Designing a minibinder against the RecU resolvase

RecU is a bacterial enzyme that cuts Holliday junctions, the four-way DNA structures formed during recombination. The target here was a RecU from Eubacteriales, and the binder was a 69-residue protein with three helices.

Target sequence: MPDPRRQLVGRRSKVSGETFERWISNACEFYLRNGWAHIEKTPEPFHITGKDRDGTVKGYYEKKGQPDYKGILCDGTGIMFEAKHTDGDRIRQNVVTDTQWESLDIYEKFGAHCYVMVSLGLTKFYRVPWATWKKMKELFCHKFMTEQELEPYRLQEKQCTILILEGVELKDENTEDRACGKAQSD

Starting binder: KRPINAEKFEDKFIELAKAEYKKRYGKDPSEKELDEFIMELMDADPSTPEGQKNYETLLNLLDAAAKVQ

Predicted structure:
């Protein structure tokens, strides 16, 4: 008989990008506890539409924007990424909005690690570099990535988390200090 | 230049999750029971007392797994 746990996961992959974001948040907590990174989800903007005389505020949260994840790695380098989920076998470039695109470009220019994290059906997970994502038409001749095109960016996942930072290179102080020769007599 | 690597984390987390399951239910979990238990922790809803307990359990297990080694 099929594993009941796997049946539950399959049903959730059809209904919730919120599940992907929860698992991303769990991964961020893991990296914080392990001392590798501090990454937080950006709060959604709140738009005020009215204010009563007693100070009560009426408004709504902007729900169309995707949450941005941003933070810092233990070497001081910035990181910023979007998390995008689809139930299909491909993902379109335009799931990243113009505003998110502009932010990713700025962070990347300043030297941050910038990615689009992708879930296909909550069963396969990928970390696509922003430089690759924005050149999608040039690299793949269309403005989406198929499962096969995503495969080189495949992430390791464990039962308890998605290893979203596995293999990310940290800035090496030895690269900067080699010119000084402090640890080695030059 | 050195990469972030967290591979050894999962073995310790699994060991701790098995111990927590045995503490709660009085027996060693099957593979299926362990998978269901871990999923329940990952999906915990802290708005209920049981969900809050499970979320705190998840965080404690993550903390313990991350600090060994």
């Amino acid at each position: 008989m099929p594993d009941p746990r796997r049946q539950l996961v399959g049903r959730r992959s059809k209904v919730s990008g919120e599940t992907f974001e929860r698992w991303i948040s769990n991964a961020c907590e893991f990296y914080l506890r392990n001392g590798w990174a501090h990454i937080e989800k950006t709060p959604e903007p709140f738009h005020i539409t009215g204010k009563d005389r007693d100070g009560t505020v009426k408004g709504y949260y902007e729900k169309k924007g995707q949450p941005d994840y941003k933070g810092i790695l233990c070497d001081g380098t910035g990181i910023m990424f979007e998390a995008k989920h689809t139930d299909g076998d491909r993902i379109r470039q335009n799931v990243v909005t113009d505003t998110q695109w502009e932010s990713l470009d700025i962070y990347e220019k300043f030297g941050a690690h910038c990615y689009v994290m992708v879930s296909l059906g909550l069963t396969k997970f990928y970390r696509v570099p922003w430089a690759t994502w924005k050149k999608m038409k040039e690299l793949f001749c269309h403005k989406f990535m198929t499962e096969q095109e995503l495969e080189p960016y495949r992430l390791q996942e464990k039962q308890c988390t998605i290893l979203i930072l596995e293999g990310v290179e940290l800035k090496d102080e030895n690269t900067e200090d080699r010119a000084c020769g402090k640890a080695q007599s030059d | 230049k050195r990469p972030i690597n967290a591979e050894k984390f999962e073995d310790k987390f699994i060991e701790l999750a098995k111990a927590e399951y045995k503490k709660r239910y009085g027996k060693d979990p099957s593979e299926k029971e362990l998978d269901e238990f871990i999923m329940e922790l990952m999906d915990a809803d802290p708005s209920t007392p049981e969900g809050q307990k499970n979320y705190e359990t998840l965080l404690n297990l993550l903390d313990a797994a991350a600090k060994v080694q």

The site had two main parts. A helical stretch of the target presented aromatic W23 and F30 among polar N26, E29, R33 and N34, with W36 just beyond it, while a loop supplied K158, Q159, C160, T161 and L163. Every structure and binding outcome below was computed, and none was measured in the lab. Each candidate added mutations to the current lead, meaning the best binder up to that point.

1. Relative to the starting binder, E7D with L59E was predicted to be highly detrimental to binding. In helix 1, E7 had sat near the like-charged target E166, and in helix 3, L59 had rested against target E29. The candidate could not be placed reliably, so its contacts were unknown. A new glutamate beside E29 might have been repelled, though either mutation could have contributed.

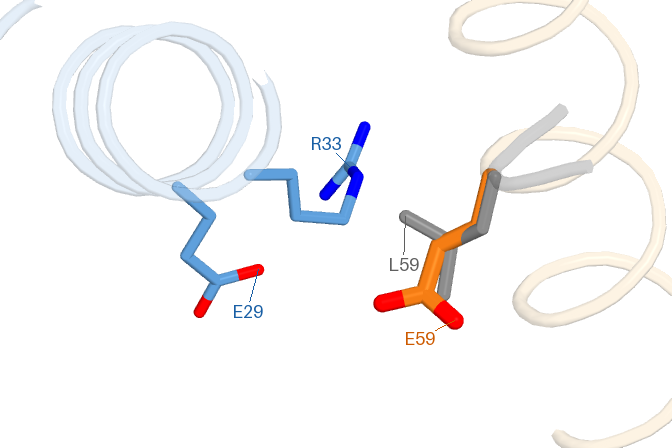
L59E near target E29 and R33, with the old side chain in gray, the new one in orange and target residues in blue. These views use one predicted model apiece and draw its polar contacts as dashes; the text goes by what most predictions agree on, which may be fewer bonds.

2. N5H with A66W was evaluated next, and the prediction was strongly unfavorable. N5, in the binder's opening loop, had only grazed the target, while A66 in helix 3 had lain against target R33 and N34. Again no dependable complex emerged. Tryptophan may have been too bulky for this arrangement, but its effect could not be separated from the histidine's.

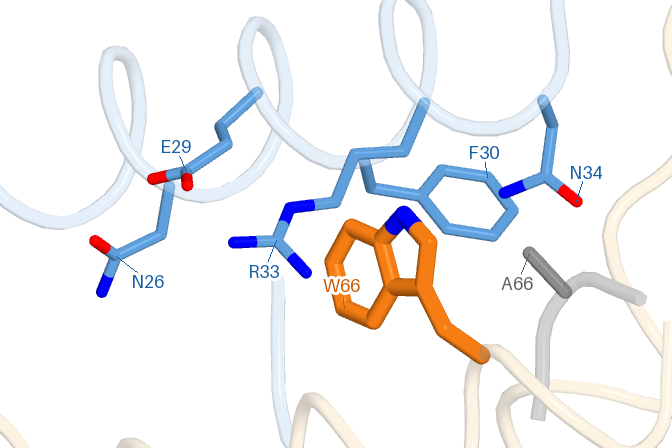
A66W with target N26, E29, F30, R33 and N34.

3. The M42K and D43N candidate was expected to bind much more tightly, and it became the current lead. Both positions lay in helix 2, and the binder shifted on the target. K42 kept methionine's packing against target W23 and C160, and added hydrogen bonds from its backbone to target N26 and to the backbone of target Q159. Lysine plausibly suited the spot because its long hydrocarbon stem can cover an aromatic ring while its amine reaches a carbonyl. N43 gave up aspartate's salt bridge with target R12 but kept the hydrogen bond to W23. The gain belonged to the pair.

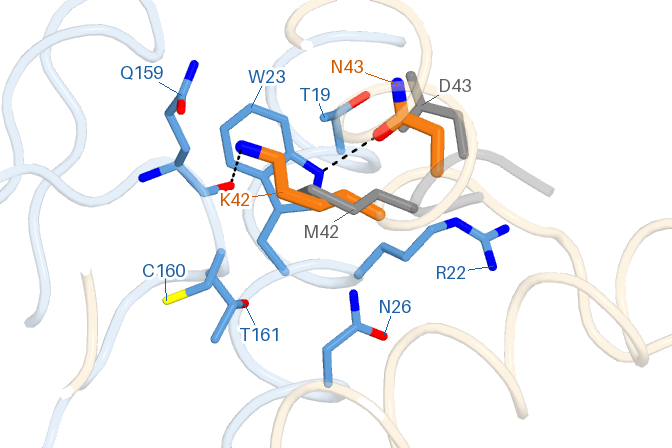
M42K and D43N with target T19, R22, W23, N26, Q159, C160 and T161.

4. For A6S with F9V, both in helix 1, the computed verdict was neutral, and the lead stayed. A6 had touched target K158 and E166, whereas S6 made a backbone hydrogen bond to E166. F9 had packed against target F30, C160 and L163, but the smaller valine hardly reached the first two. Either that packing was dispensable or new contacts, including some from the opening loop, made up for it.

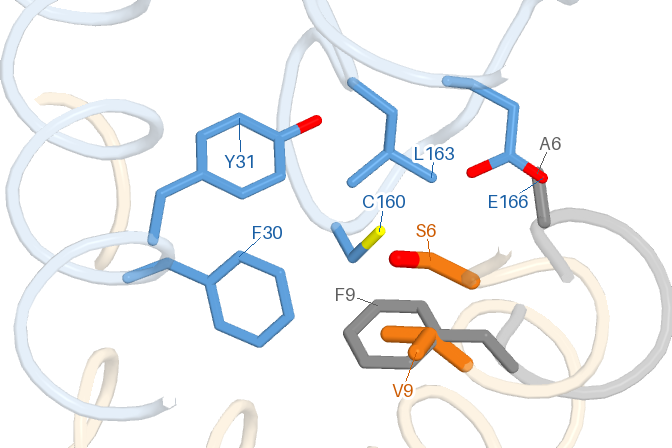
A6S and F9V with target F30, Y31, C160, L163 and E166, the old binder overlaid on the new pose.

5. P3K with E10F sharply impaired predicted binding. In the opening loop, P3 had touched target L165 and V168, while K3 lay against G167 and E169. In helix 1, E10 had packed on target K158 and hydrogen-bonded to the Q159 backbone. F10 reached target F30, K158, T161 and L163, but its ring could not make that bond. The binder shifted and its F9 lost target C160, so the added hydrophobic contact may have cost a more specific fit.

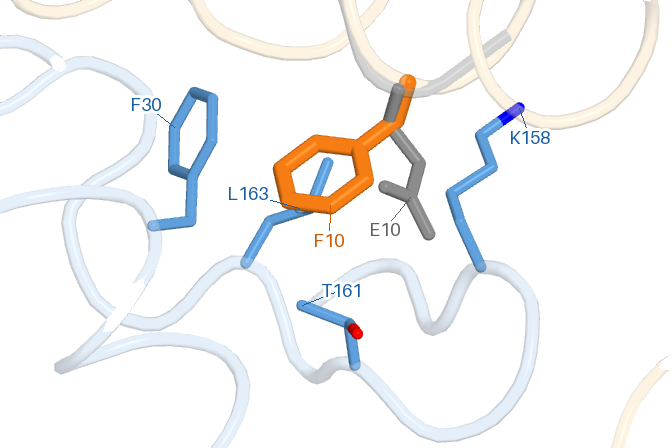
E10F with target F30, K158, T161 and L163, the old binder overlaid on the new pose.

6. Compared with the current lead, F13I with K42L was likely to be very harmful to binding. I13 in helix 1 still touched target C160, as phenylalanine had. L42 kept the packing on target W23 and C160 and the backbone bond to N26, but lost the bond to the Q159 backbone, and the pose moved. This was consistent with lysine's amine mattering, although the smaller residue at 13 could also have hurt.

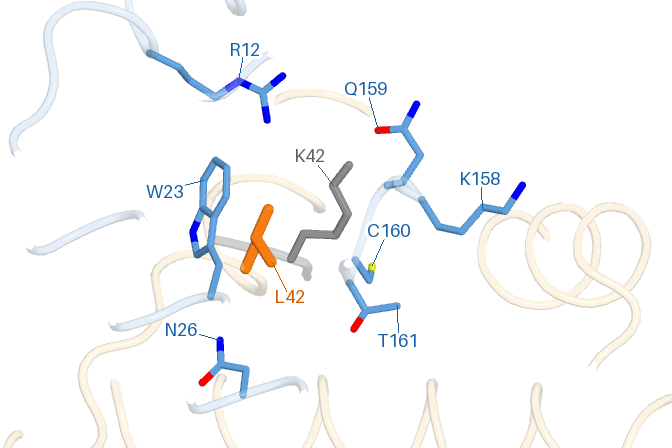
K42L with target R12, W23, N26, K158, Q159, C160 and T161.

7. When E10F with N43D was assessed, the computed call was strongly unfavorable. F10 again traded the bond to the target's Q159 backbone for broad packing, now including target Y31. D43 formed a salt bridge with target R22 in place of asparagine's hydrogen bond to W23, and the binder shifted. E10F had now accompanied a large loss with two different partners, making it the common suspect, though it was never tried alone.

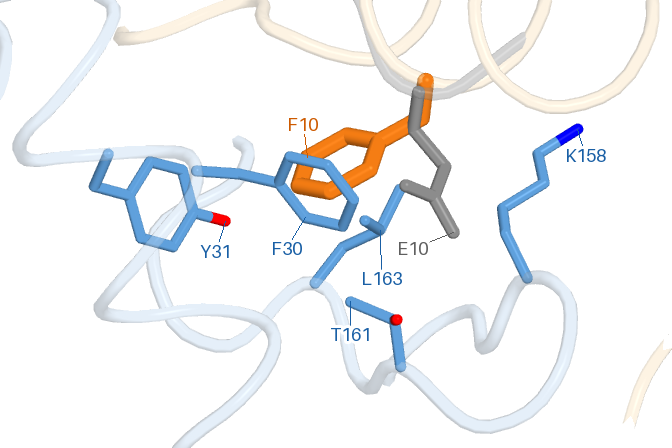
E10F with target F30, Y31, K158, T161 and L163, the old binder overlaid on the new pose.

8. The P3Y and L58K candidate was predicted to bind far less tightly than the current lead. Y3 lay along target G167, V168 and E169, leaving proline's contact with L165. In helix 3, L58 had packed against target N26, while K58 formed a salt bridge with E29. The pose changed, and binder F9 again lost target C160. Exposed salt bridges often gain little because water competes for both charges, and this one apparently could not offset the rearrangement.

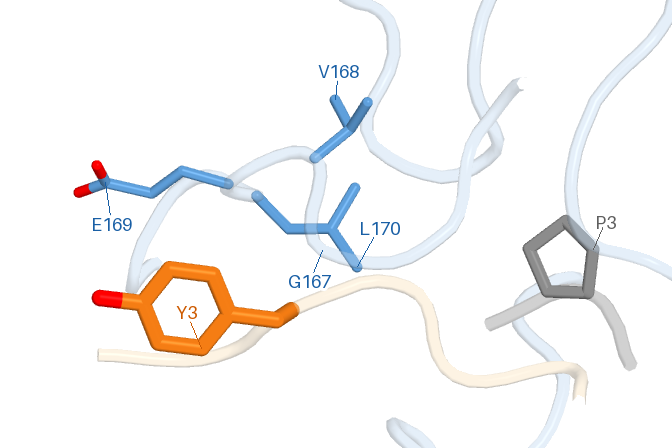
P3Y with target G167, V168, E169 and L170, the old binder overlaid on the new pose.

9. Looking at K1S with Y55T, the predicted verdict was very unfavorable. K1 had only brushed target L170 and D172, and S1 gained a hydrogen bond to E169. In helix 3, Y55 had made glancing contact with target N26 and E29, and T55 just reached N26. These modest contact changes did not explain so large a loss.

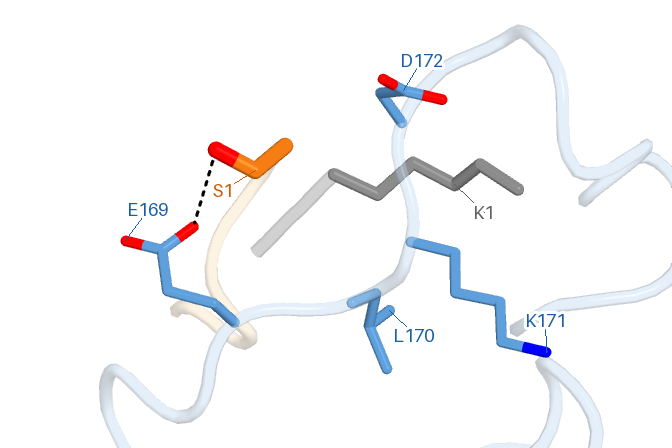
K1S with target E169, L170, K171 and D172, the old binder overlaid on the new pose.

10. E7D on its own left predicted binding about where it was, and it was not kept. E7 had scarcely met target Q156, whereas the shorter D7 formed a salt bridge with target K158. Binder E10 also gained a bond to the target's C160 backbone, but these additions brought no net benefit. The result pointed toward L59E as the problem in candidate 1, although the lead had changed since then.

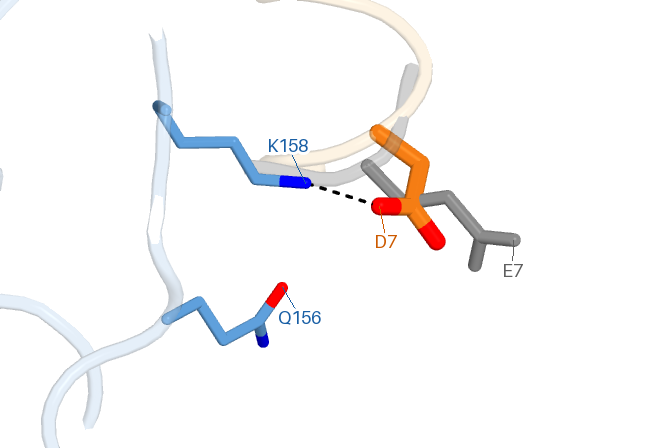
E7D with target Q156 and K158.

11. Relative to the current lead, L59W was predicted to be severely detrimental to binding. Leucine had packed against target E29 and R33, and tryptophan extended this to N26 and F30. Elsewhere, binder F9 lost target L163 and other contacts near the start of the chain fell away. This mutation came alone, so the loss was its own. The large ring may have crowded the target helix, where a compact, uncharged leucine fitted.

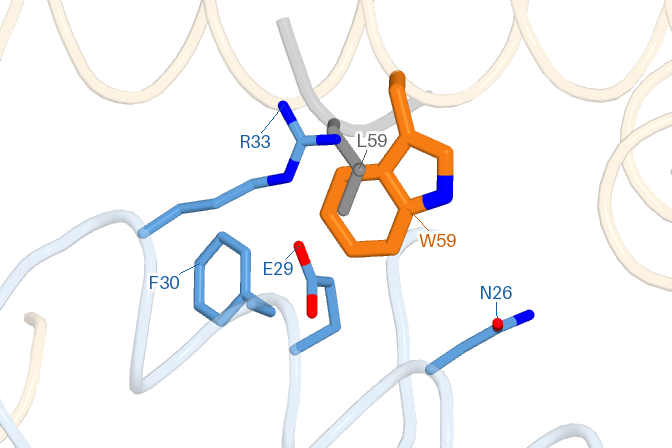
L59W with target N26, E29, F30 and R33.

12. L62V with D63A was evaluated, and the predicted effect was strongly unfavorable. In helix 3, L62 had touched both target F30 and C160, linking the two parts of the site. D63 had made a salt bridge with target R33 and a hydrogen bond to N34. No trustworthy pose was found for the candidate. Valine has less reach and alanine has no polar side chain, so two neighboring anchors may have gone at once.

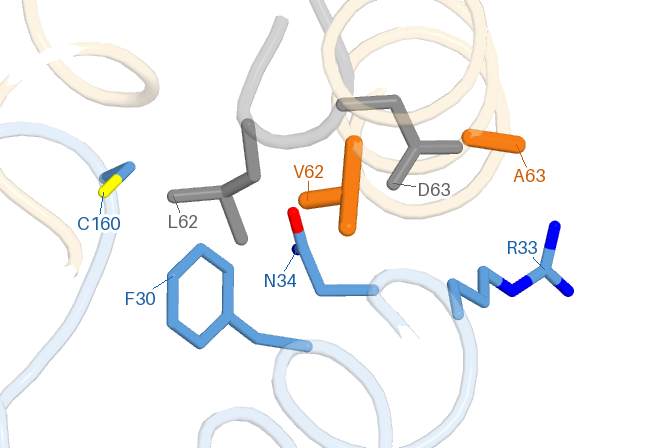
L62V and D63A with target F30, R33, N34 and C160.

13. The A6P candidate was expected to bind more tightly, and it became the current lead. Alanine had touched target K158 and E166, and proline touched Q156 and E166. Nearby, binder E7 gained a salt bridge to K158 and E10 bonded to the target's C160 backbone. Similar contacts had not helped candidate 10, so they were at most part of the explanation. Proline is well tolerated at the start of a helix and may have steadied helix 1.

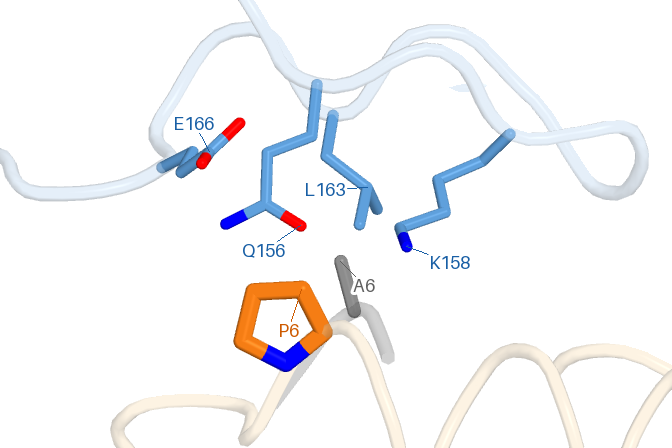
A6P with target Q156, K158, L163 and E166.

14. For K42S with D63K, the computed verdict was heavily unfavorable. K42 had packed against target W23 and Q159 and bonded to the Q159 backbone, a span that serine is too short to cover. D63 had engaged target R33 and N34, and lysine would bring a positive charge toward that arginine. The model could not settle on a pose, so both explanations remained inferences.

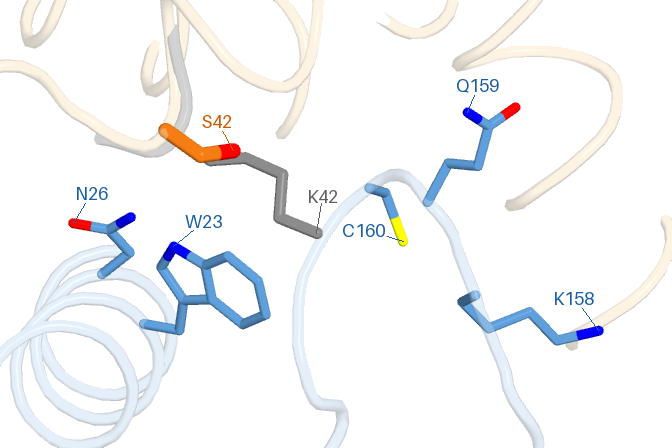
K42S with target W23, N26, K158, Q159 and C160, the variant overlaid on the earlier design's pose.

15. F13Y with Q69F weakened predicted binding, though less drastically than the earlier losses. Y13 kept phenylalanine's contact with target C160, and the binder's last residue made no consistent target contact in either form. Binder K42 gained contacts with the target loop, but E7 lost its K158 salt bridge and E10 its C160 bond. The added hydroxyl may have disturbed the fit, though the contacts did not establish which mutation was responsible.

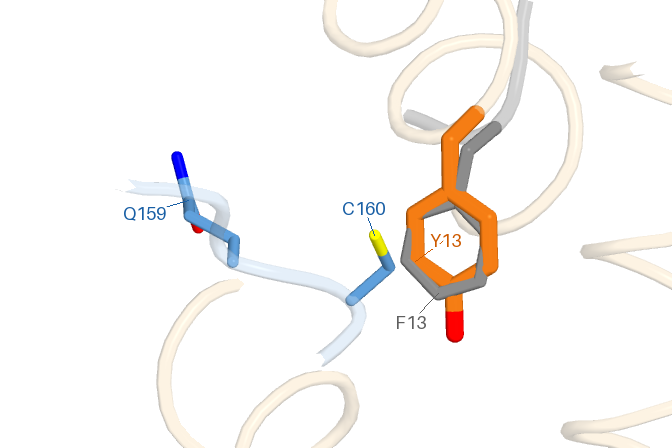
F13Y with target Q159 and C160.

16. P6A with A66Y was likely, by the prediction, to benefit binding, and this candidate became the current lead. A6 only skimmed the target where proline had touched Q156 and E166. A66 had contacted just target F30, while Y66 packed against F30, N34 and W36 and hydrogen-bonded to W36. Because P6A undid candidate 13, this binder differed from candidate 3 only by A66Y, which let the tyrosine take the credit. Its ring and hydroxyl seemed well matched to this partly aromatic, partly polar patch. Tryptophan had fared badly here, but it is larger and came with another mutation in an earlier binder.

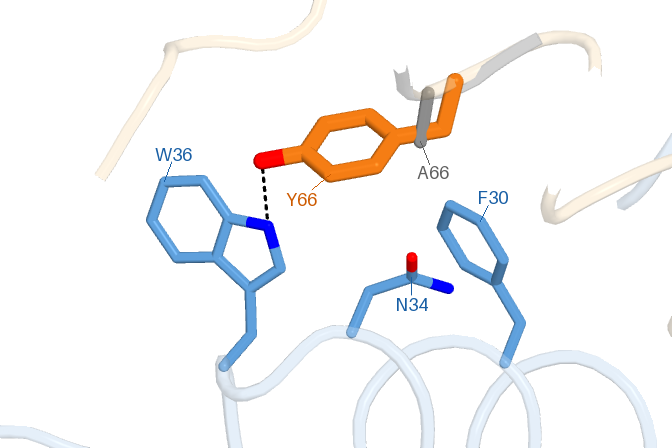
A66Y with target F30, N34 and W36.

17. K42S with L62I was assessed, and the computed call was strongly unfavorable. K42 had linked target W23 and Q159, and L62 had packed against target F30, C160 and T161. The candidate yielded no reliable complex. Serine again removed lysine's reach, while isoleucine, like valine, branches close to the backbone and may fit poorly where leucine sat. Neither mutation was tested alone.

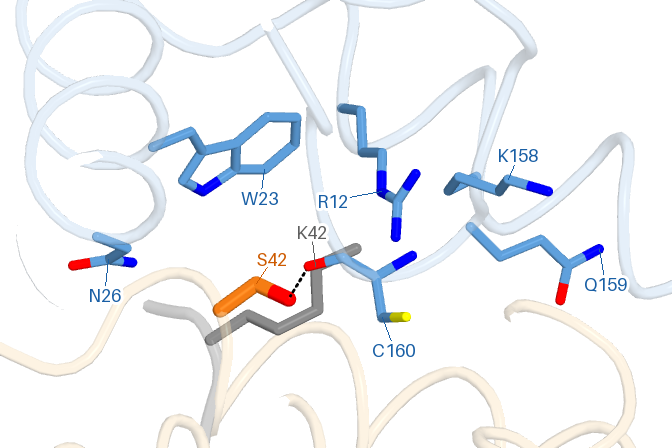
K42S with target R12, W23, N26, K158, Q159 and C160.

Candidate 16 was the best design overall, carrying M42K, D43N and A66Y. Its interface was modelled with confidence, and its predicted binding was far better than the starting binder's.

Final binder: KRPINAEKFEDKFIELAKAEYKKRYGKDPSEKELDEFIMELKNADPSTPEGQKNYETLLNLLDAAYKVQ

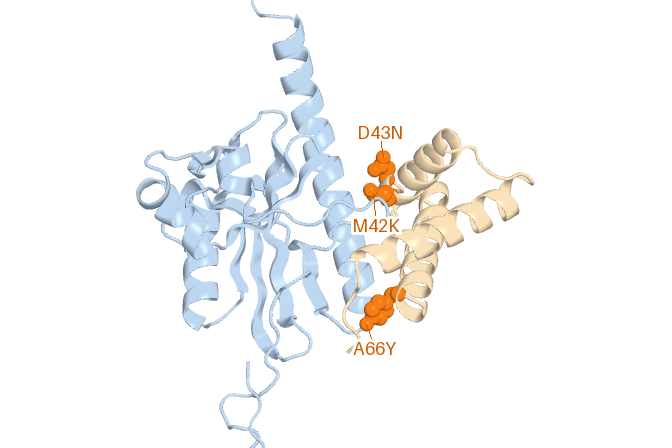
The final complex, with the target in pale blue, the binder in pale orange and side chains that differ from the start as orange spheres.

The predictions favored a binder that held the target's helix and loop together. Toward the loop, they favored a long, amine-tipped lysine at binder position 42, lying on target W23 and bonding to the Q159 backbone, with a neutral asparagine at 43 bonding to W23. They also favored glutamate at 10 for the backbone of target Q159 and C160, and phenylalanine at 13 against C160. Along helix 3, they preferred leucines at 58, 59 and 62, aspartate at 63 for target R33 and N34, and tyrosine at 66 for target F30, N34 and W36. Positions 6, 7 and 9 appeared more forgiving, and proline at 6 helped, although it was not tested alongside Y66.

The clearest thing to avoid was tryptophan at 59. The predictions also argued against an acid there, phenylalanine at 10, a shorter residue at 42, valine or isoleucine at 62, and losing the acid at 63, though all of that evidence came from paired mutations. Extra packing or a new salt bridge was not enough in itself to improve predicted binding.